The starting design is a 67-residue minibinder set against glutaredoxin, which it meets mainly through its N-terminal loop and first helix.

Target sequence: MSSTQPEIIIYATKTCPFCTMAKSLLDGKGLTYDVIDVGTDRSMWQELQEKTGRNTVPQVFVGEQHIGGFDDLSAADRSGELDQILAK

Starting binder: DLEVYKGPPNALDFMKDWYVRYFREEGKRVTARREGNTAYIDVDGEYEVVIEYDPDEGVYYVYRRER

The two are predicted to dock like this:
């Protein structure tokens, strides 16, 4: 990644309150992200399980690094680890 | 059609209120109640959304039941 923010991807559904909270956290930090809506393409659940071992949303990726769900994202932000990952 | 959400503890009321607002913004008649770790949201008398919080796993199960 040269000179730009790493790509951030959120696996989510449209009716997921915690997915909304994850988006709000990233918005508050001025970050951009892409949303993969697993509610409209159920095959994406199988992909999510293969990548993470989990059947839960949200799931957040920064570049190739799996951050986890909203709890994990929030913890990484509070600790400063998220800012370190983004500064790479 | 079961969805499982990982979220912070003690967010059941937040989730209940979120769905109530969501459906009301779509013009639905919505009533809701909570019993312990479970919330029930009736939508237009057509179906019910159920939210079950599992404190041991830290997850919220969300599903709907047709009338």
């Amino acid at each position: 990644m040269s000179s730009t923010q790493p790509e951030i991807i959120i696996y989510a559904t449209k009716t997921c309150p915690f997915c909304t909270m994850a988006k709000s956290l990233l918005d508050g930090k001025g970050l951009t992200y892409d949303v993969i809506d697993v509610g409209t393409d159920r095959s994406m659940w199988q992909e999510l399980q293969e990548k993470t071992g989990r059947n839960t949303v949200p799931q957040v990726f920064v570049g190739e690094q799996h951050i986890g769900g909203f709890d994990d994202l929030s913890a990484a932000d509070r600790s400063g680890e998220l800012d370190q990952i983004l500064a790479k | 059609d079961l969805e499982v959400y990982k979220g912070p503890p003690n967010a059941l009321d937040f989730m209940k209120d979120w769905y109530v607002r969501y459906f009301r913004e779509e013009g639905k008649r919505v009533t809701a109640r909570r019993e312990g770790n479970t919330a029930y949201i009736d939508v237009d008398g057509e179906y019910e959304v159920v939210i079950e919080y599992d404190p041991d796993e830290g997850v919220y199960y969300v599903y709907r039941r047709e009338r």

In the binder's loop, Val4 and Lys6 form backbone hydrogen bonds with target Val57, while Tyr5 lies against target Cys16 and its neighbours. Helix 1 covers target Thr15, Pro17 and Met21, and binder Pro8, Ala11, Met15 and Tyr60 gather around target Phe18. All structures and binding changes here are computed from predicted interfaces, not measured. Each design is compared with the parent, the best design so far.

## Design 1

Problem: What does the replacement K6W do in the binder's loop?

Solution: It underperforms the parent in silico. Lys6 offers a backbone hydrogen bond to target Val57 and a salt bridge to target Asp71. The variant cannot be placed reliably, so lost charge and added bulk are only possible causes.

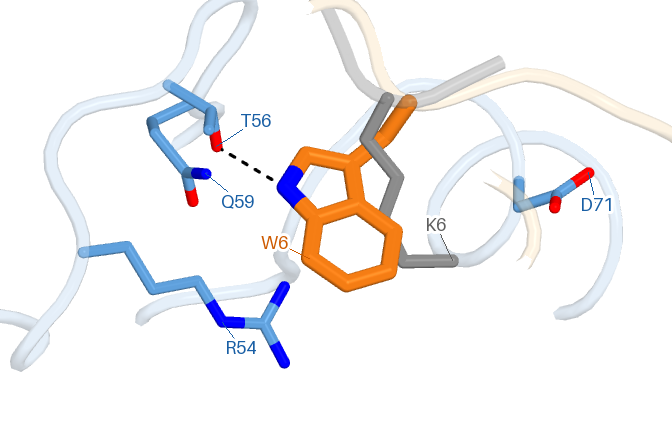
K6W near target Thr56 and Asp71, with the old side chain gray, the new one orange and target residues blue. Only one of the repeated predictions is pictured each time, with dashes for its possible hydrogen bonds; the discussion ignores those that don't recur across predictions.

## Design 2

Problem: How does W18M in helix 1 fare?

Solution: In silico, this design underperforms. Binder Trp18 rests on target Thr15 and Pro17, and with methionine no dependable pose emerges. A flexible chain may cover this patch less well than a broad ring.

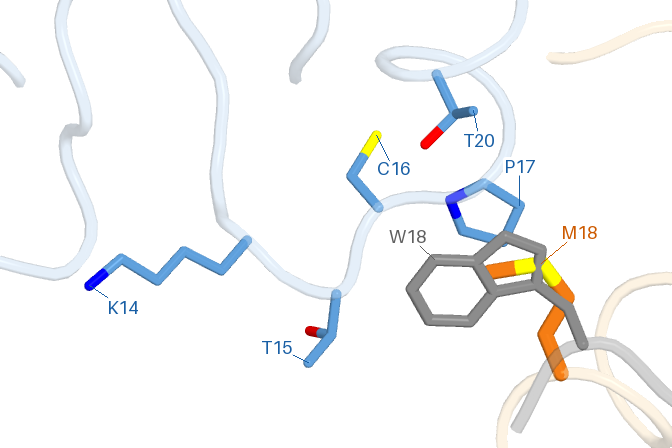
W18M beside target Thr15, Pro17 and Thr20.

## Design 3

Problem: What follows from Y5M/P8N/Y19F, spanning the loop and helix 1?

Solution: The combination underperforms in silico. In the parent, Tyr5 and Tyr19 hydrogen-bond to the backbone of target Thr15, and Pro8 touches target Phe18. Both hydroxyls and the rigid proline disappear together, and the new pose is uncertain, so no single replacement can be blamed.

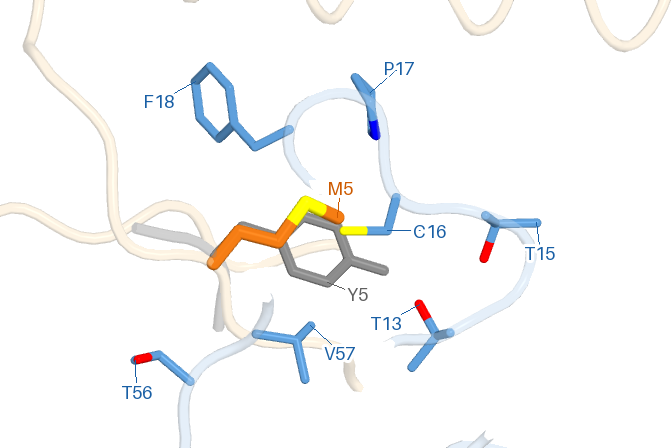
Y5M among target Thr13, Thr15, Cys16 and Val57.

## Design 4

Problem: Does Y22F in helix 1 change anything?

Solution: It roughly matches the parent in silico and is not kept. Either ring contacts target Thr15, suggesting that the hydroxyl adds little. Binder Val4 also loses its backbone bond to target Val57, without evident net cost.

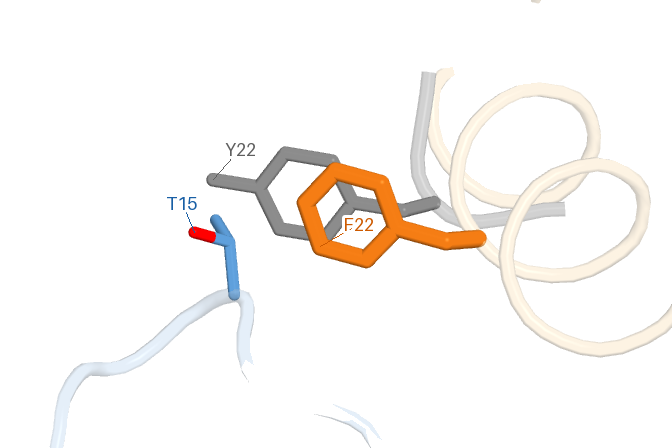
Y22F next to target Thr15.

## Design 5

Problem: How does the loop replacement V4N compare?

Solution: The two designs are about level in silico, and the parent stays. Asn4 preserves valine's contacts with target Thr56 and Val57 and adds a hydrogen bond to the backbone of target Asn55. Binder Lys6 gains a salt bridge to target Asp72 but approaches the like-charged target Arg54, so gains and costs may cancel.

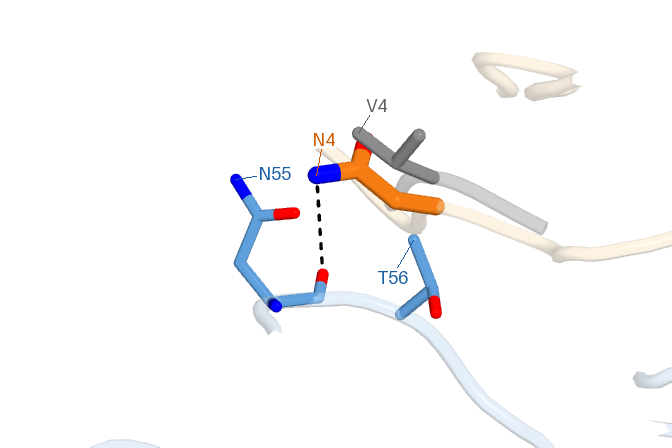
V4N beside target Asn55 and Thr56.

## Design 6

Problem: What happens with Y5I/Y19M/Y60L, in the loop, helix 1 and strand 4?

Solution: The design underperforms in silico. It removes two tyrosines that hydrogen-bond to the backbone of target Thr15 and a third that leans on target Phe18. Without a trustworthy pose, the roles of rings and hydroxyls remain unresolved.

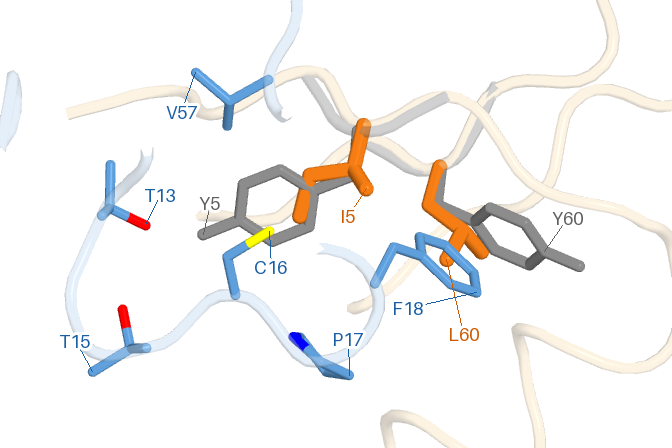
Y5I and Y60L, laid onto the parent's pose, near target Thr15, Pro17 and Phe18.

## Design 7

Problem: What is the effect of M15V in helix 1?

Solution: It outperforms in silico and becomes the parent. Met15 touches target Pro17 and Phe18, whereas valine touches only Phe18. Binder Glu3 and Tyr19 gain hydrogen bonds to target Thr15, although Tyr19 leaves target Pro17. The shorter hydrophobic side chain may let the binder settle differently.

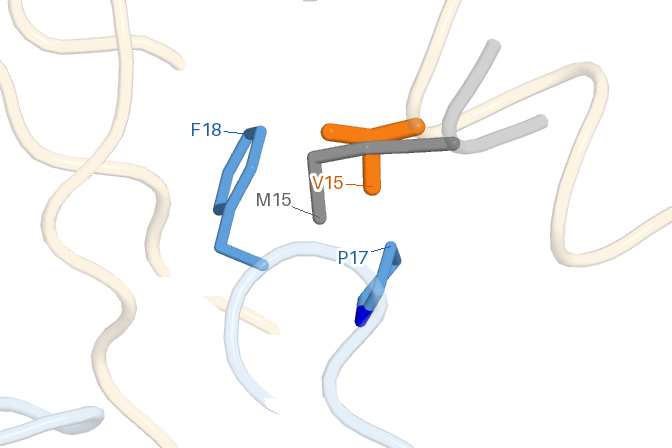
M15V against target Pro17 and Phe18.

## Design 8

Problem: How does E3P in the loop perform?

Solution: Proline underperforms glutamate in silico. Binder Glu3 hydrogen-bonds to target Thr13 and Thr15, which proline's side chain cannot do, and Pro3 finds no lasting contact in exchange. Binder Tyr19 also trades a hydrogen bond to target Thr15 for contact with target Pro17.

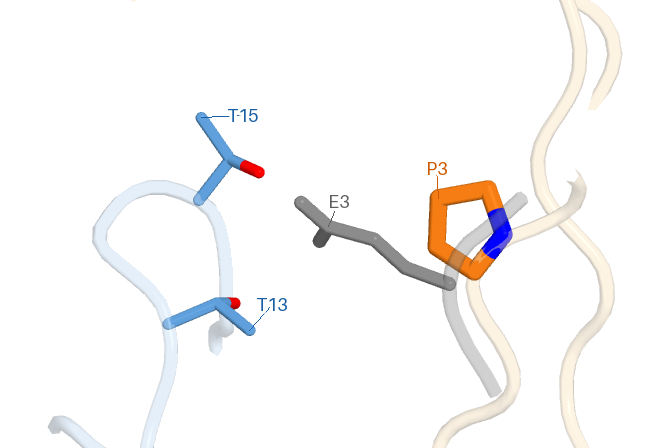
E3P near target Thr13 and Thr15.

## Design 9

Problem: What about E3Y at the same position?

Solution: This replacement underperforms in silico too. Despite its hydroxyl, Tyr3 makes no persistent contact, and binder Tyr19 shifts as before. Giving up glutamate's bonds to the target threonines without compensation plausibly explains both results.

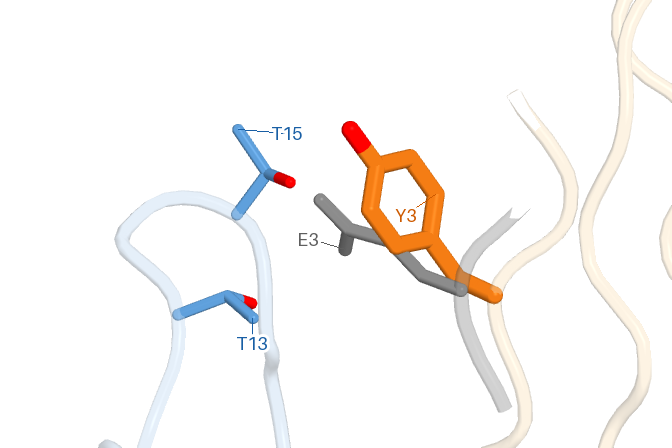
E3Y near target Thr13 and Thr15.

## Design 10

Problem: How does L2K/E3P/F23Y, in the loop and helix 1, fare?

Solution: It outperforms the parent in silico, and all three replacements carry forward. Pro3 now nestles against target Thr13, Trp45 and Val57, a largely nonpolar setting that suits its ring. The backbones of binder Asp1 and Val4 gain hydrogen bonds to target Trp45 and Asn55, respectively. Lys2 grazes those two residues, where leucine had no stable contact, and binder position 23 stays off the interface. Since E3P alone underperforms, its companions apparently help the loop reseat, but their contributions cannot be separated.

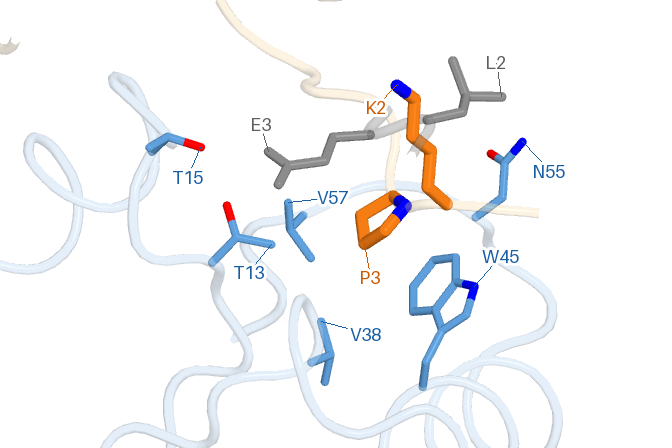
E3P and L2K with target Thr13, Trp45, Asn55 and Val57.

## Design 11

Problem: What does K6G do to this loop?

Solution: The design underperforms by a wide margin in silico. Gly6 keeps the backbone bond to target Val57 but loses lysine's packing against target Thr56. Binder Asp1 and Pro3 also release target Trp45, suggesting that a more flexible loop unsettles the whole N-terminus.

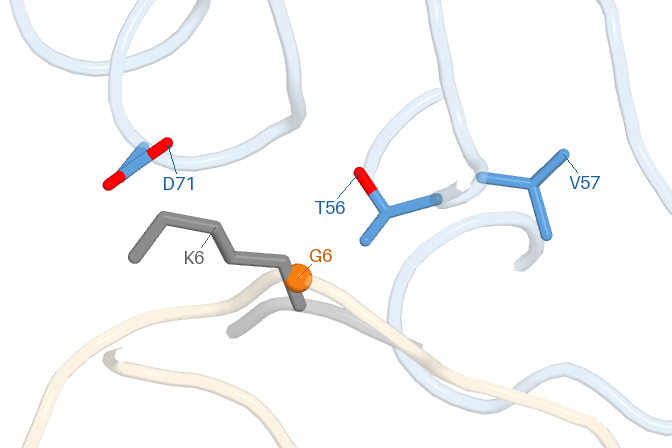
K6G beside target Thr56, Val57 and Asp71.

## Design 12

Problem: What comes of D1S at the binder's N-terminus?

Solution: In silico, it underperforms heavily. Ser1 loses the backbone hydrogen bond to target Trp45, and binder Pro3 lifts off target Thr13, Trp45 and Val57. Although the lost bond uses the backbone, the aspartate side chain may help position it.

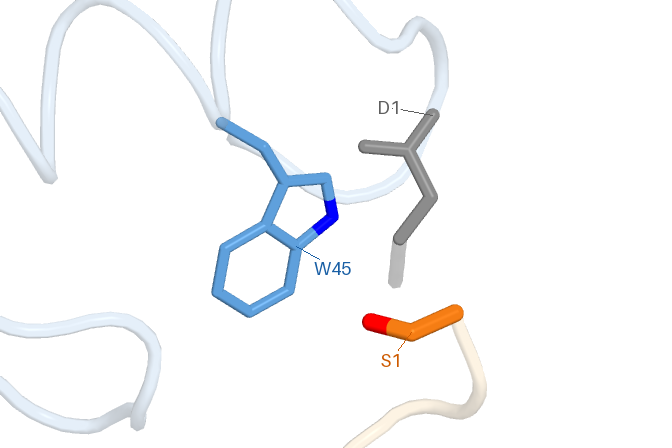
D1S next to target Trp45.

## Design 13

Problem: How does Y5N in the loop compare?

Solution: It greatly outperforms in silico and is the new parent. Tyr5 hydrogen-bonds to target Thr13 and Thr15 and contacts target Cys16 and Val57, while Asn5 only brushes the surface. Elsewhere, binder Pro3 reaches target Val38, and binder Trp18 gains a hydrogen bond to target Thr20. Asparagine's own contacts do not explain the gain, but removing the large ring may let other residues sit closer.

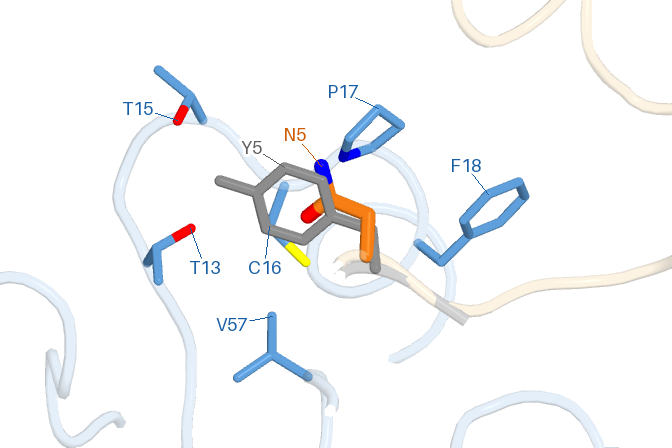
Y5N among target Thr13, Thr15, Cys16 and Val57.

## Design 14

Problem: What results from the loop replacement G7K?

Solution: Lysine underperforms sharply in silico. Gly7 lies just within reach of target Phe18 and Asp71, so a salt bridge might seem possible, yet the variant has no reliable placement. The loop may need glycine's small size or its unusual backbone angles.

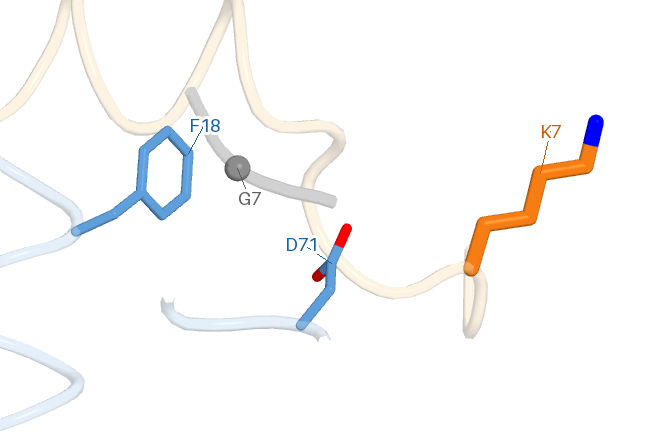
G7K, laid onto the parent's pose, near target Phe18 and Asp71.

## Design 15

Problem: How does the loop respond to K6Q/G7Q/P8Y?

Solution: This design strongly underperforms in silico. The parent's Lys6 lies along target Thr56, and its Pro8 meets target Phe18 and Phe70. The new pose is uncertain. Replacing adjacent glycine and proline could reshape the loop, though no replacement is isolated.

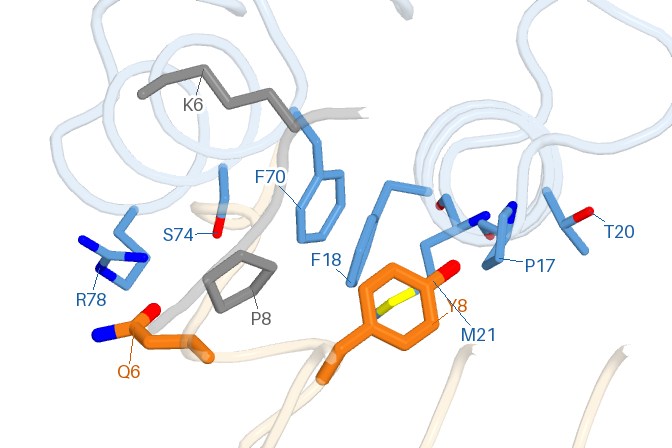
K6Q and P8Y, laid onto the parent's pose, with target Phe18, Met21 and Phe70.

## Design 16

Problem: What is the outcome of K2E/P3E/N5S, all in the loop?

Solution: The set underperforms substantially in silico. Glu3 regains hydrogen bonds to target Thr13 and Thr15 but lacks proline's contacts with target Val38, Trp45 and Val57. Glu2 makes no stable contact, and Ser5 touches only lightly. Binder Asp1 and Trp18 lose their bonds to target Trp45 and Thr20, respectively, so the recovered polar contacts seem insufficient compensation.

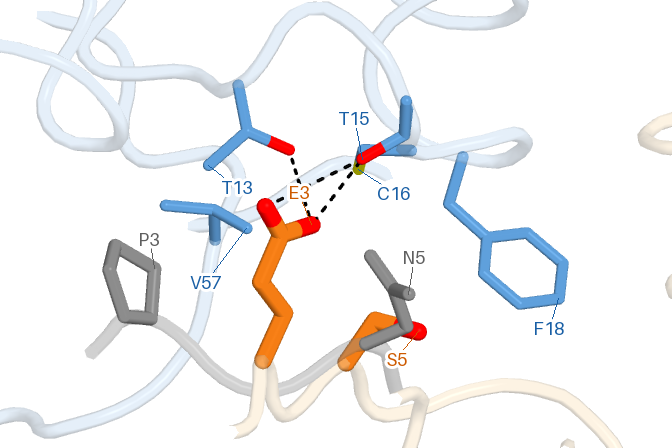
P3E and N5S near target Thr13, Thr15 and Val57, with the parent laid onto the new pose.

## Design 17

Problem: How does V4I/N5F/Y47L, in the loop and strand 3, perform?

Solution: It underperforms severely in silico. Phe5 packs across target Thr15 to Phe18, but Ile4 lacks valine's backbone bond to target Asn55, and binder Asp1 and Trp18 lose their bonds to target Trp45 and Thr20. Binder position 47 has no lasting contact either way. A ring at position 5 may displace its neighbours, consistent with Y5N, though the other replacements could contribute.

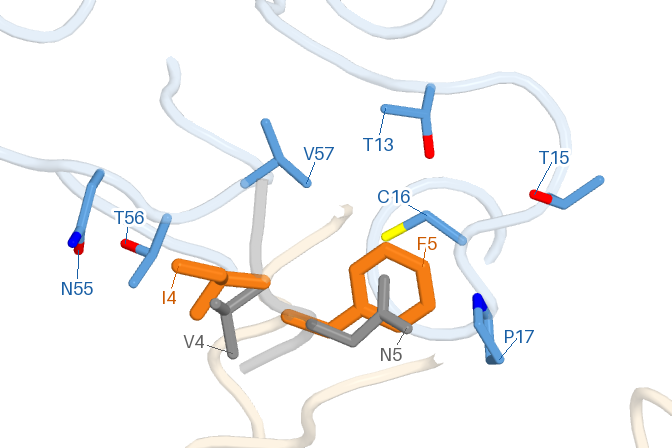
N5F and V4I with target Thr15, Cys16, Asn55 and Val57.

## What the predictions favor

The best overall is design 13, which carries L2K/E3P/Y5N/M15V/F23Y. It far outperforms the start in silico, and its interface is predicted with confidence.

Final binder: DKPVNKGPPNALDFVKDWYVRYYREEGKRVTARREGNTAYIDVDGEYEVVIEYDPDEGVYYVYRRER

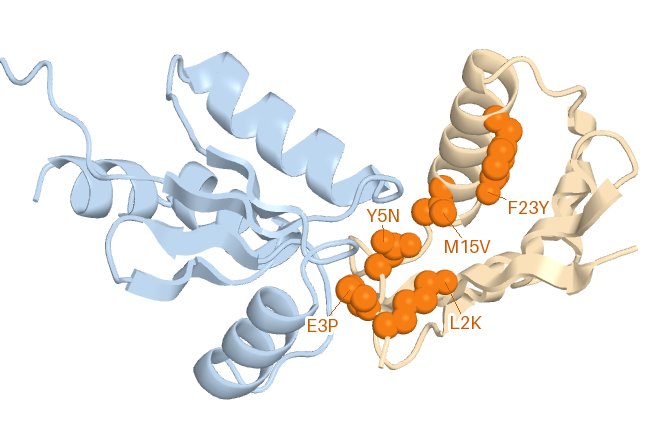
The final complex, with the target pale blue, the binder pale orange and side chains that differ from the start as orange spheres.

The predictions favor a binder loop whose backbone pairs with target Asn55 and Val57 through positions 4 and 6. Binder Asp1 hydrogen-bonds to target Trp45 and Gln49. Pro3, in the company of binder Lys2 and Tyr23, fits against target Thr13, Val38, Trp45 and Val57. Compact asparagine is preferred at position 5, followed by lysine against target Thr56, then glycine, then proline against target Phe18 and Phe70.

Around target Pro17 and Phe18, the favored surface is hydrophobic, made of binder Ala11, Phe14, Tyr60 and a short Val15. The binder's aromatic Trp18, Tyr19 and Tyr22 cover target Thr15, with the first two also supplying hydrogen bonds. In the starting design, phenylalanine at 22 and asparagine at 4 are each tolerated.

The predictions discourage serine at 1, glycine or tryptophan at 6, lysine at 7 and methionine at 18. They also argue against a large ring at 5, where extra local packing appears to cost contacts elsewhere.